# Reading a nanobody interface, mutation by mutation

The target is an anti-sigma factor antagonist from Armatimonadota, or possibly one domain of that protein. The binding site is mostly helical, combining nonpolar side chains with several arginines. The binder is a nanobody of 113 residues.

Target sequence: MTLKTRKIDEVMIVGVPGPNLDISSSDAFKIAMAPILASDRKVVLDLGDVEFMDSSALGSFLTCLRQLNAAGGDMKLCRMRKTIRNLFELVRMHRVFEILDTADEAAASFR

Starting nanobody: DVQLQASGGGSVQAGGSLRLSCVASQNISSFTILGWYRQVPGSQRERVALIFYDFTLYAGSVEGRFTISRDNAKNSIYLQMNNLKPEDSAVYYCRADRKPEYWGQGTQVTVSS

Backbone model:
């Protein structure tokens, strides 16, 4: 899995490839995220291409957040599609992650 | 409505320990999110520790020193705080989030060097 990365100021913006992030791809996602989590403390996941997530994907996001928080950083989400937002609200995950409309807004929230 | 009563704050010297307690007026087993936050005057309230289902999160500044736990039989949430530092001085608030979110009244922790 290839993540599309760019920086806005000191914030690492990570484009997650879609359309599916599920049990078949969650290990590849964790492997691809590992170097980013080792080098960066301010991370934004751009979910604009993601149409489907399952519980393994949600668990992977929590693991990344835990690792960043332990290192004094944070992970925020942006460009979430309605179906993914509905899933997050169903399990109350929108109360754990900060979710913003655009990558620029998410990067600015770190200031 | 759910009411949360926080207690266990006080004054300690650096390196000391405190255990904060938060008692809910209702059964807490159904709450998705339970947590401890802290605030110093003039700053935003910051997340210190959080339980989300079986998953726990800690702020990096407290990682390895603080432990959040719950006791459903006592409708209680705890924060064990070890190796306290002056930077940990704040008002500590407990949180329970189950539509809507609920907050305790706060308990003051003061750590002197």
């Amino acid at each position: 899995m290839t993540l599309k990365t760019r920086k806005i100021d000191e914030v690492m913006i990570v484009g997650v490839p879609g359309p599916n992030l599920d049990i078949s791809s969650s290990d590849a996602f964790k492997i691809a995220m590992a170097p980013i989590l080792a080098s960066d403390r301010k991370v934004v996941l751009d979910l604009g291409d993601v149409e489907f997530m399952d519980s393994s994907a949600l668990g992977s996001f929590l693991t990344c957040l835990r690792q960043l928080n332990a290192a004094g950083g944070d992970m925020k989400l942006c460009r979430m599609r309605k179906t993914i937002r509905n899933l997050f609200e169903l399990v109350r995950m929108h109360r754990v992650f900060e979710i913003l409309d655009t990558a620029d807004e998410a990067a600015a929230s770190f200031r | 409505d759910v009411q949360l009563q926080a207690s266990g704050g006080g004054s300690v010297q650096a390196g000391g320990s405190l255990r904060l307690s938060c008692v809910a007026s209702q059964n807490i087993s159904s709450f998705t999110i339970l947590g401890w936050y802290r605030q110093v005057p003039g700053s935003q309230r910051e997340r210190v520790a959080l339980i989300f289902y079986d998953f726990t999160l800690y702020a990096g500044s407290v990682e390895g020193r603080f432990t959040i736990s719950r006791d459903n039989a006592k409708n209680s949430i705890y924060l064990q705080m070890n190796n306290l530092k002056p930077e940990d001085s704040a008002v500590y608030y407990c949180r329970a989030d189950r539509k809507p979110e609920y907050w305790g009244q706060g308990t003051q922790v003061t750590v002197s060097s």

All structures and binding effects here are computed, and none has been tested by experiment. Residues are numbered sequentially along each chain, without an antibody numbering scheme. Each step mutates the baseline, the best nanobody so far, and is compared with it.

## Step 1: T32→Y, F52→L, F55→R and Y58→N

In the binder's CDR1, T32 rests against target R92. In CDR2, F52 contacts target L62, R92, M93 and V96, F55 contacts target L62, T63 and R66, and Y58 grazes target N69 and A70. Where does this variant land relative to the baseline?

Prediction: Far below it. The model finds no reliable binding pose. Shrinking one aromatic side chain and placing a positive charge near target R66 could both hurt, but the four mutations cannot be judged separately.

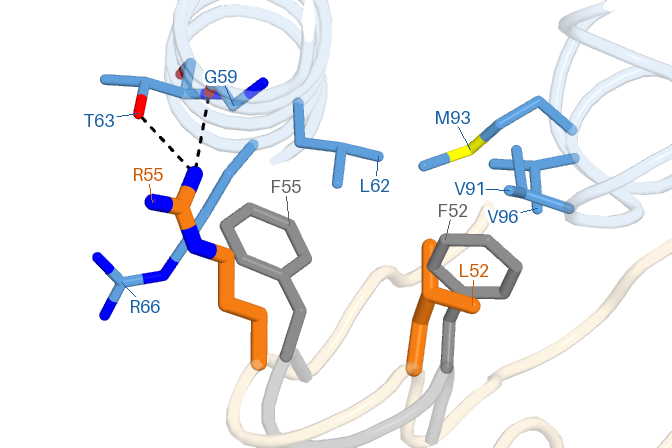
F52→L and F55→R near target L62, R66, M93 and V96, with old side chains gray, new ones orange and target residues blue. Here and below, any dashes link polar atoms that lie close in one sampled model; the text counts only contacts that most of the models share.

## Step 2: F52→V, L57→K, R98→G and E101→Y

Binder F52 covers the nonpolar patch around target M93, and L57 lies against target L65 and R66. In CDR3, R98 brushes target R92, while E101 forms a salt bridge with target R95. Do these mutations bring about stronger binding?

Prediction: No, binding weakens greatly. Again no dependable pose emerges. The variant gives up nonpolar bulk and a salt bridge together, so the cause remains open.

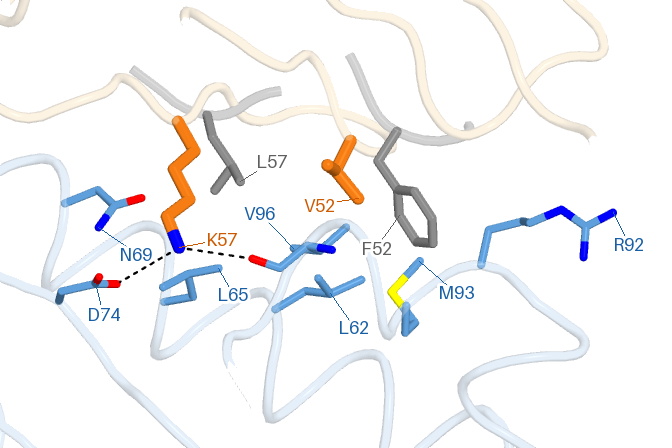
F52→V and L57→K near target L62, L65, M93 and V96.

## Step 3: L57→Y

This time the binder's CDR2 leucine, which contacts target L65 and R66, changes alone. Would the variant bind weaker than the baseline, or stronger?

Prediction: Much weaker, most likely. The model cannot place it with confidence. A long, rigid aromatic side chain may not fit the space that leucine occupies against the helix.

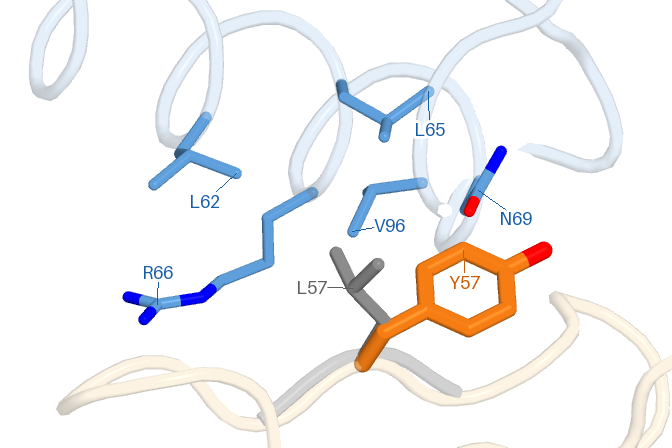
L57→Y laid onto the earlier design's pose, near target L65, R66 and N69.

## Step 4: L57→D

The same binder leucine, beside target L65 and R66, becomes a small acidic residue. What is that likely to do to binding?

Prediction: Likely diminish it sharply. No convincing pose remains. Although target R66 offers an opposite charge, aspartate would probably shed water at a high cost beside target L65. Together with step 3, this suggests a preference for aliphatic side chains.

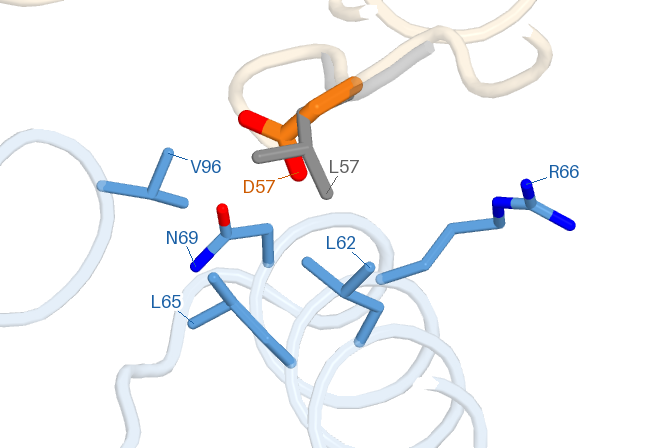
L57→D laid onto the earlier design's pose, near target L62, L65 and R66.

## Step 5: F55→W

Binder F55 in CDR2 sits against target L62, T63 and R66. Does the tryptophan variant lose affinity?

Prediction: Yes, much affinity is lost. Its pose is too uncertain to interpret. Tryptophan keeps the aromatic character, so its larger size or different shape is the likely problem.

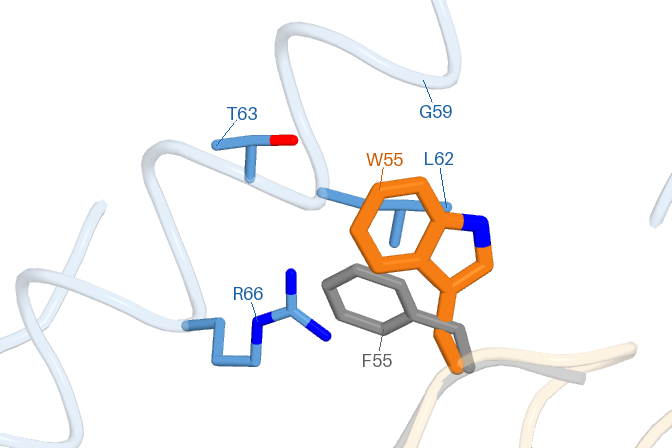
F55→W near target L62, T63 and R66.

## Step 6: E101→D

Binder E101 in CDR3 pairs with the positive charge of target R95. Where does the aspartate variant land relative to the baseline?

Prediction: Above it. The salt bridge persists with a side chain one carbon shorter. The contacts do not explain the gain, though a less flexible side chain may pay less to hold its position. E101→D joins the baseline.

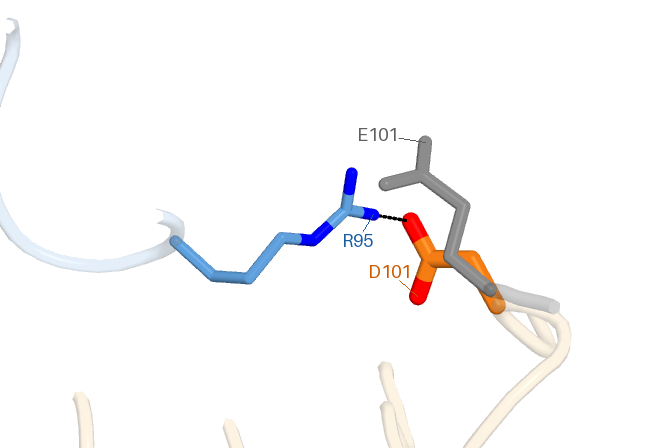
E101→D beside target R95.

## Step 7: L57→I and R98→S

Binder L57 contacts target L65 and R66, while binder R98 only skims target R92. Does this pair bring about stronger binding?

Prediction: Yes, stronger binding results. I57 keeps the leucine's contacts and adds target N69. S98 still only skims target R92, and binder D97 gains packing against target R95. A better aliphatic fit or the removal of a positive charge near target arginines could be responsible. Both mutations carry forward.

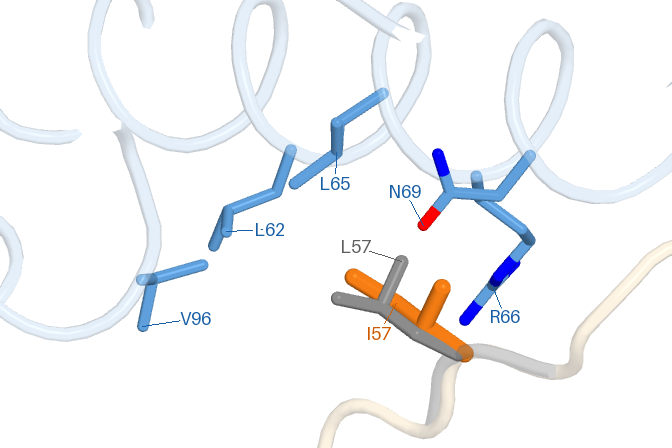
L57→I near target L65, R66 and N69.

## Step 8: I28→V, F52→Y, Y53→L and T56→I

Binder I28 in CDR1 has no lasting target contact. In CDR2, F52 covers target L62, R92, M93 and V96, Y53 grazes target V91, and T56 makes a backbone hydrogen bond to target R66. Would this variant bind weaker or stronger?

Prediction: Stronger, most likely. Y52 retains target L62, M93 and V96 and adds a hydrogen bond to the backbone of target V91. V28 and L53 make no lasting contact, and I56 only brushes target R66.

Elsewhere, binder I33 reaches target V96, framework R47 hydrogen-bonds to that valine's backbone, and K99 contacts target R92, while binder D97 loses its packing on target R95. The tyrosine's new bond is a plausible contributor, but this step cannot isolate it. All four mutations are kept.

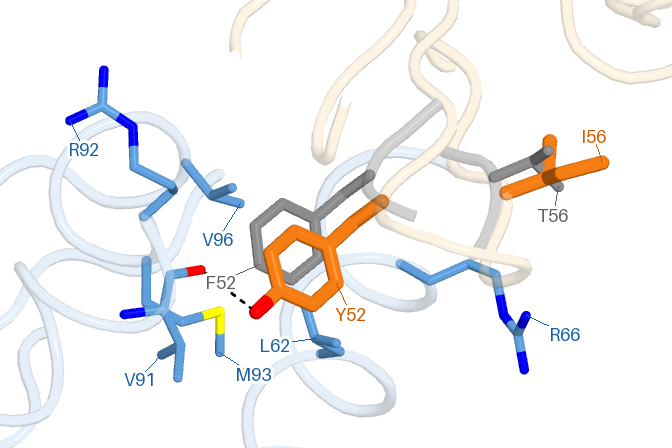
F52→Y and T56→I near target L62, R66, V91, M93 and V96.

## Step 9: T32→Q and D97→Y

Both binder residues meet target R92, T32 from CDR1 by packing and D97 from CDR3 through a salt bridge. What are these mutations likely to do to binding?

Prediction: Likely diminish it. Q32 still contacts target R92. Y97 lies against target R92, H94 and R95 and hydrogen-bonds to H94, but the salt bridge is gone, as is binder D101's packing on target R95. The added contacts apparently fail to compensate, though either mutation could be at fault.

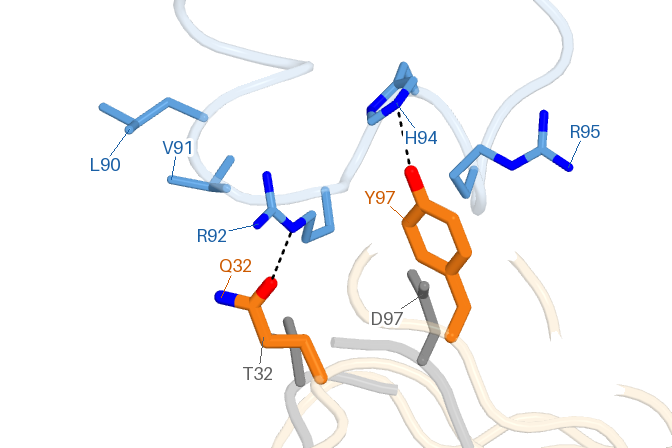
D97→Y and T32→Q near target R92, H94 and R95.

## Step 10: Y52→F

Binder Y52 covers target L62, M93 and V96 and hydrogen-bonds to the backbone of target V91. Does the variant lose affinity without the hydroxyl?

Prediction: Yes, a great deal. F52 contacts the same nonpolar residues but cannot make the hydrogen bond. Because only the hydroxyl differs, this is good evidence that the bond matters in the current baseline, probably by anchoring the ring at the patch's edge.

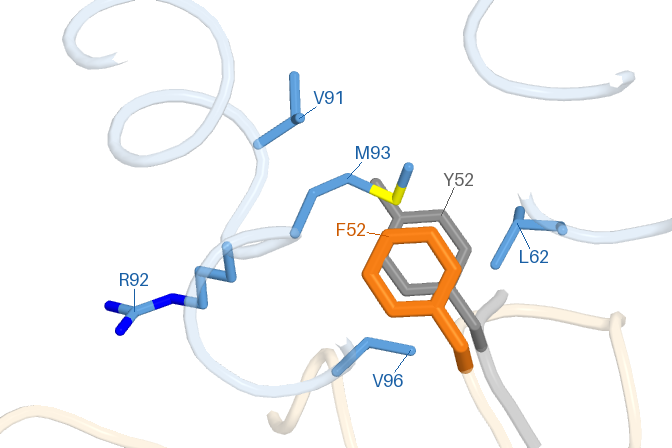
Y52→F near target L62, V91, M93 and V96.

## Step 11: Y58→M

Binder Y58 in CDR2 makes only glancing contact with target N69 and A70. Where does the methionine variant land relative to the baseline?

Prediction: On par. M58 grazes the same residues, suggesting that neither the ring nor its hydroxyl is essential. The baseline keeps tyrosine.

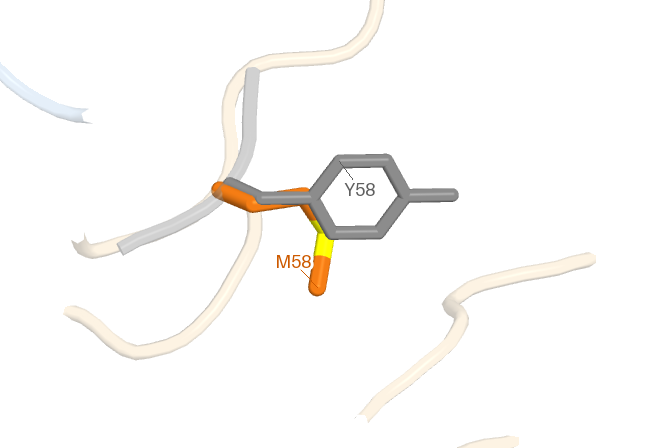
Y58→M, with no target residue close enough to be drawn.

## Step 12: T32→Q

One mutation from step 9 now appears alone, at the CDR1 threonine resting against target R92. Does it bring about stronger binding?

Prediction: No, binding weakens. Q32 keeps that contact, and binder D97 even gains packing on target R95, so the contacts leave the loss unexplained. Compact threonine may support the loop better. This mutation could account for some or all of the loss in step 9.

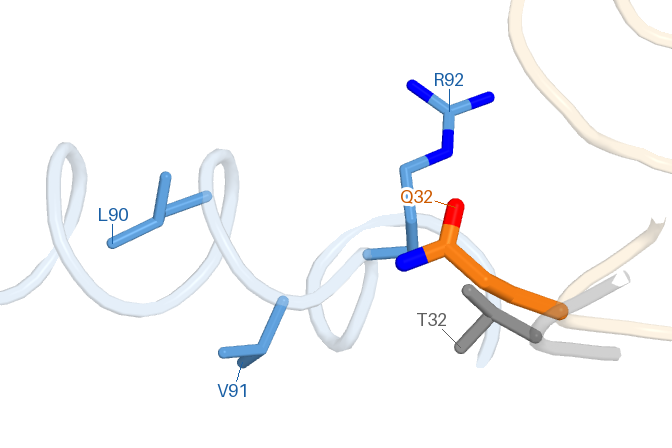
T32→Q near target L90, V91 and R92.

## Step 13: Y58→D

Binder Y58, on the fringe of the interface by target N69 and A70, becomes acidic. Would the variant bind weaker or stronger?

Prediction: Much weaker, most likely. No trustworthy pose is found. Since methionine is tolerated, this position may need a sizeable, largely nonpolar side chain to support the binder's own structure.

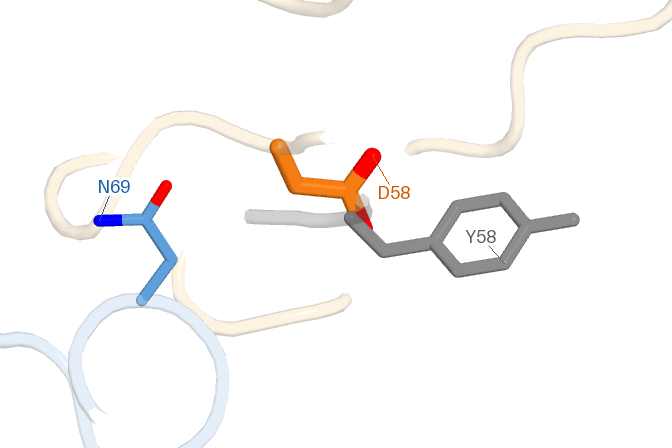
Y58→D near target N69.

## Step 14: D97→Q

Binder D97 forms a salt bridge with target R92, and glutamine is longer and neutral. What is this mutation likely to do to binding?

Prediction: Likely diminish it greatly. Q97 only brushes target R92 and R95. Binder S98 gains a backbone hydrogen bond to target R92, but binder D101 loses both its packing and its salt bridge with target R95. The two CDR3 aspartates appear to work together.

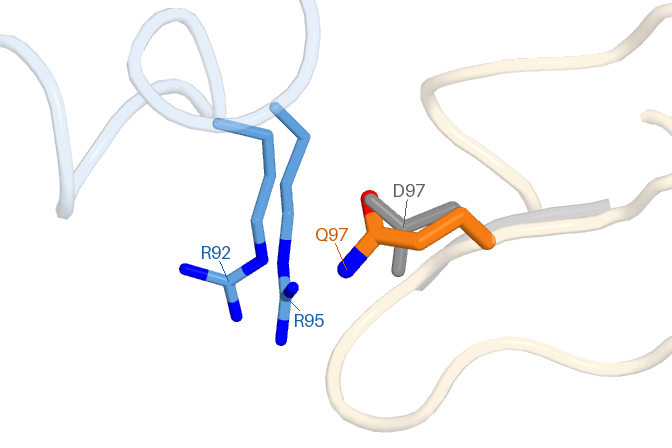
D97→Q near target R92 and R95.

## Step 15: Y58→H

The binder tyrosine that skims target N69 and A70 becomes a smaller, more polar ring. Does the variant lose affinity?

Prediction: Yes, and the loss is large. H58 grazes only target N69. Binder I33 and Y52 gain contact with target R92, but I33 loses target V96, and binder I57 loses target R66 and N69. These wider shifts suggest that position 58 helps seat its neighbours.

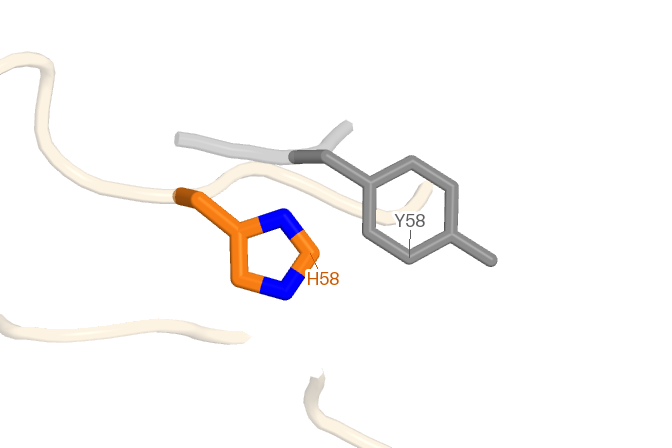
Y58→H, with no target residue close enough to be drawn.

## Step 16: D97→E

Binder D97, the charge partner of target R92, grows by one carbon and stays acidic. Where does this variant land relative to the baseline?

Prediction: Far below it. E97 forms salt bridges with both target R92 and R95, yet binder D101 loses its packing on target R95. That packing disappears with tyrosine and glutamine at position 97 too, suggesting that larger side chains disturb the arrangement whatever their charge.

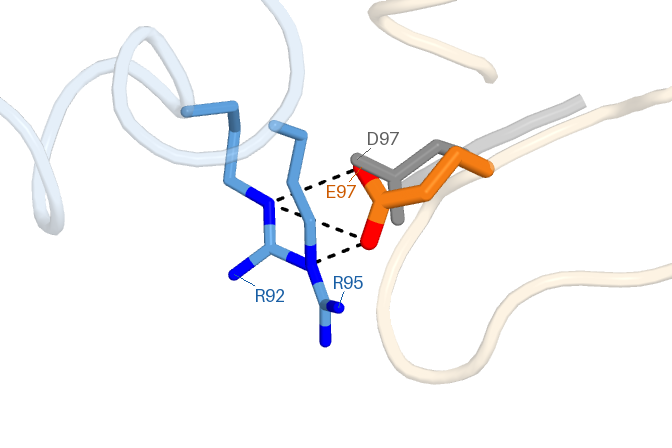
D97→E near target R92 and R95.

## Step 17: Y52→S and Y58→Q

Binder Y52 covers the nonpolar patch and bonds to the backbone of target V91, while binder Y58 skims target N69 and A70. Do these mutations bring about stronger binding?

Prediction: No, binding weakens greatly. The model settles on no reliable pose. Serine has a hydroxyl but lacks tyrosine's reach and surface, and glutamine puts another polar side chain at position 58. Either could explain the loss.

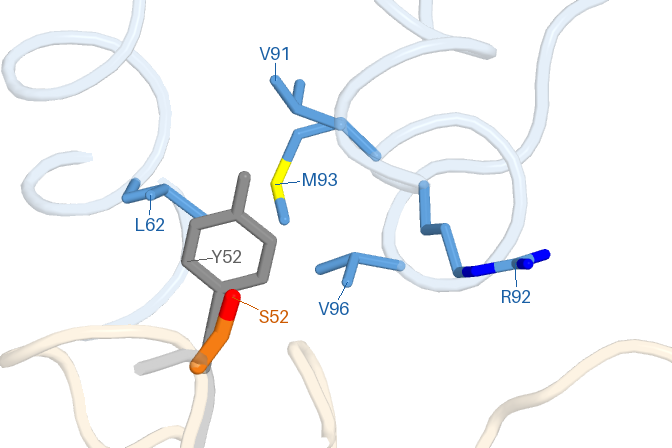
Y52→S near target L62, V91, M93 and V96.

## Step 18: P100→G

Binder P100 in CDR3 has no lasting contact with the target. Would the glycine variant bind weaker or stronger?

Prediction: Stronger, most likely. G100 only grazes target R92, but binder S98 gains a backbone hydrogen bond to that arginine. Binder K99 no longer presses its own positive charge against it. Replacing rigid proline probably lets the loop settle more favorably. P100→G joins the baseline.

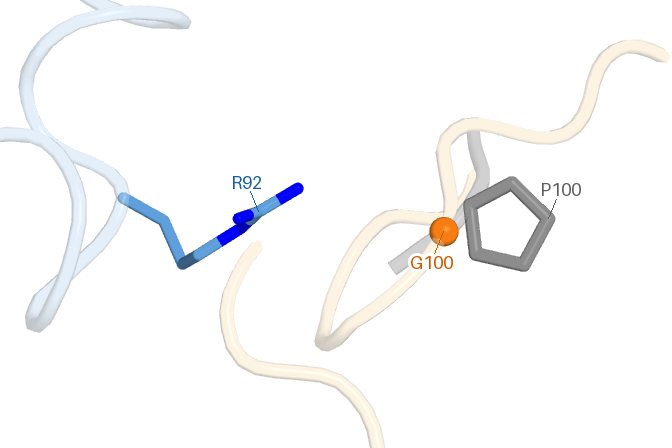
P100→G near target R92.

## Step 19: I33→M and F55→M

Binder I33 in CDR1 contacts target R92, R95 and V96, while F55 in CDR2 contacts target L62 and R66. What are two methionines likely to do to binding?

Prediction: Likely diminish it sharply. M55 keeps both contacts, but M33 only brushes target V96. This points toward position 33, though the loss of the ring at 55 may also matter.

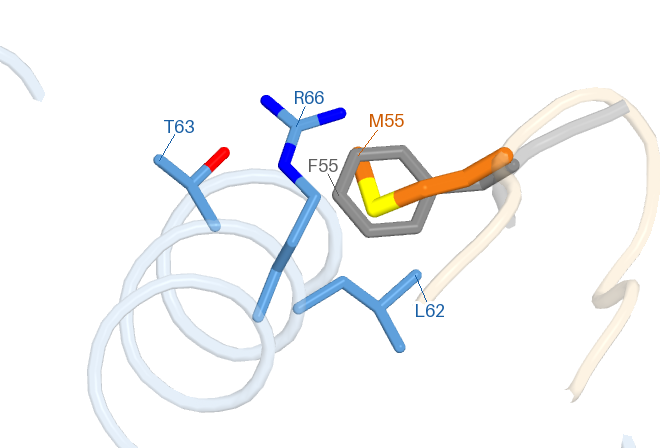
F55→M near target L62, T63 and R66.

## The resulting design

The best design overall comes from step 18 and carries I28→V, F52→Y, Y53→L, T56→I, L57→I, R98→S, P100→G and E101→D. It is predicted to bind far better than the starting nanobody, and its interface is modelled with confidence.

Final nanobody: DVQLQASGGGSVQAGGSLRLSCVASQNVSSFTILGWYRQVPGSQRERVALIYLDFIIYAGSVEGRFTISRDNAKNSIYLQMNNLKPEDSAVYYCRADSKGDYWGQGTQVTVSS

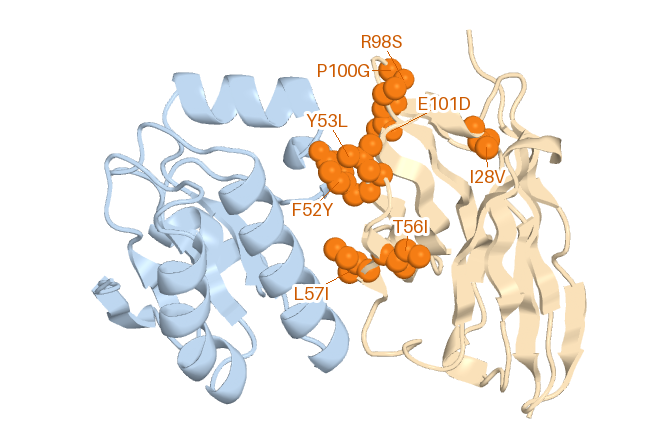
The whole final complex, with the target pale blue, the binder pale orange and side chains that differ from the start as orange spheres.

## What this target wants from a binder

The predictions favor closely fitted nonpolar side chains against the helices. Binder position 52 does best with tyrosine, which covers target L62, M93 and V96 and bonds to the backbone of V91. Phenylalanine at binder 55 and isoleucine or leucine at 57 cover target L62, L65 and R66, while binder I33 spans target R92, R95 and V96. Framework R47 and G60 add hydrogen bonds to target N69.

Around target R92 and R95, the predictions favor short acidic side chains at binder 97 and 101, compact threonine at 32, and a CDR3 loosened by glycine at 100. Keeping positive charges at binder 98 and 99 away from target R92 may also help.

The models argue against tryptophan at binder 55, tyrosine or aspartate at 57, glutamine at 32, and longer side chains at 97, even acidic ones. At binder 58 they favor tyrosine or methionine over smaller polar or charged residues, despite how little that position touches the target.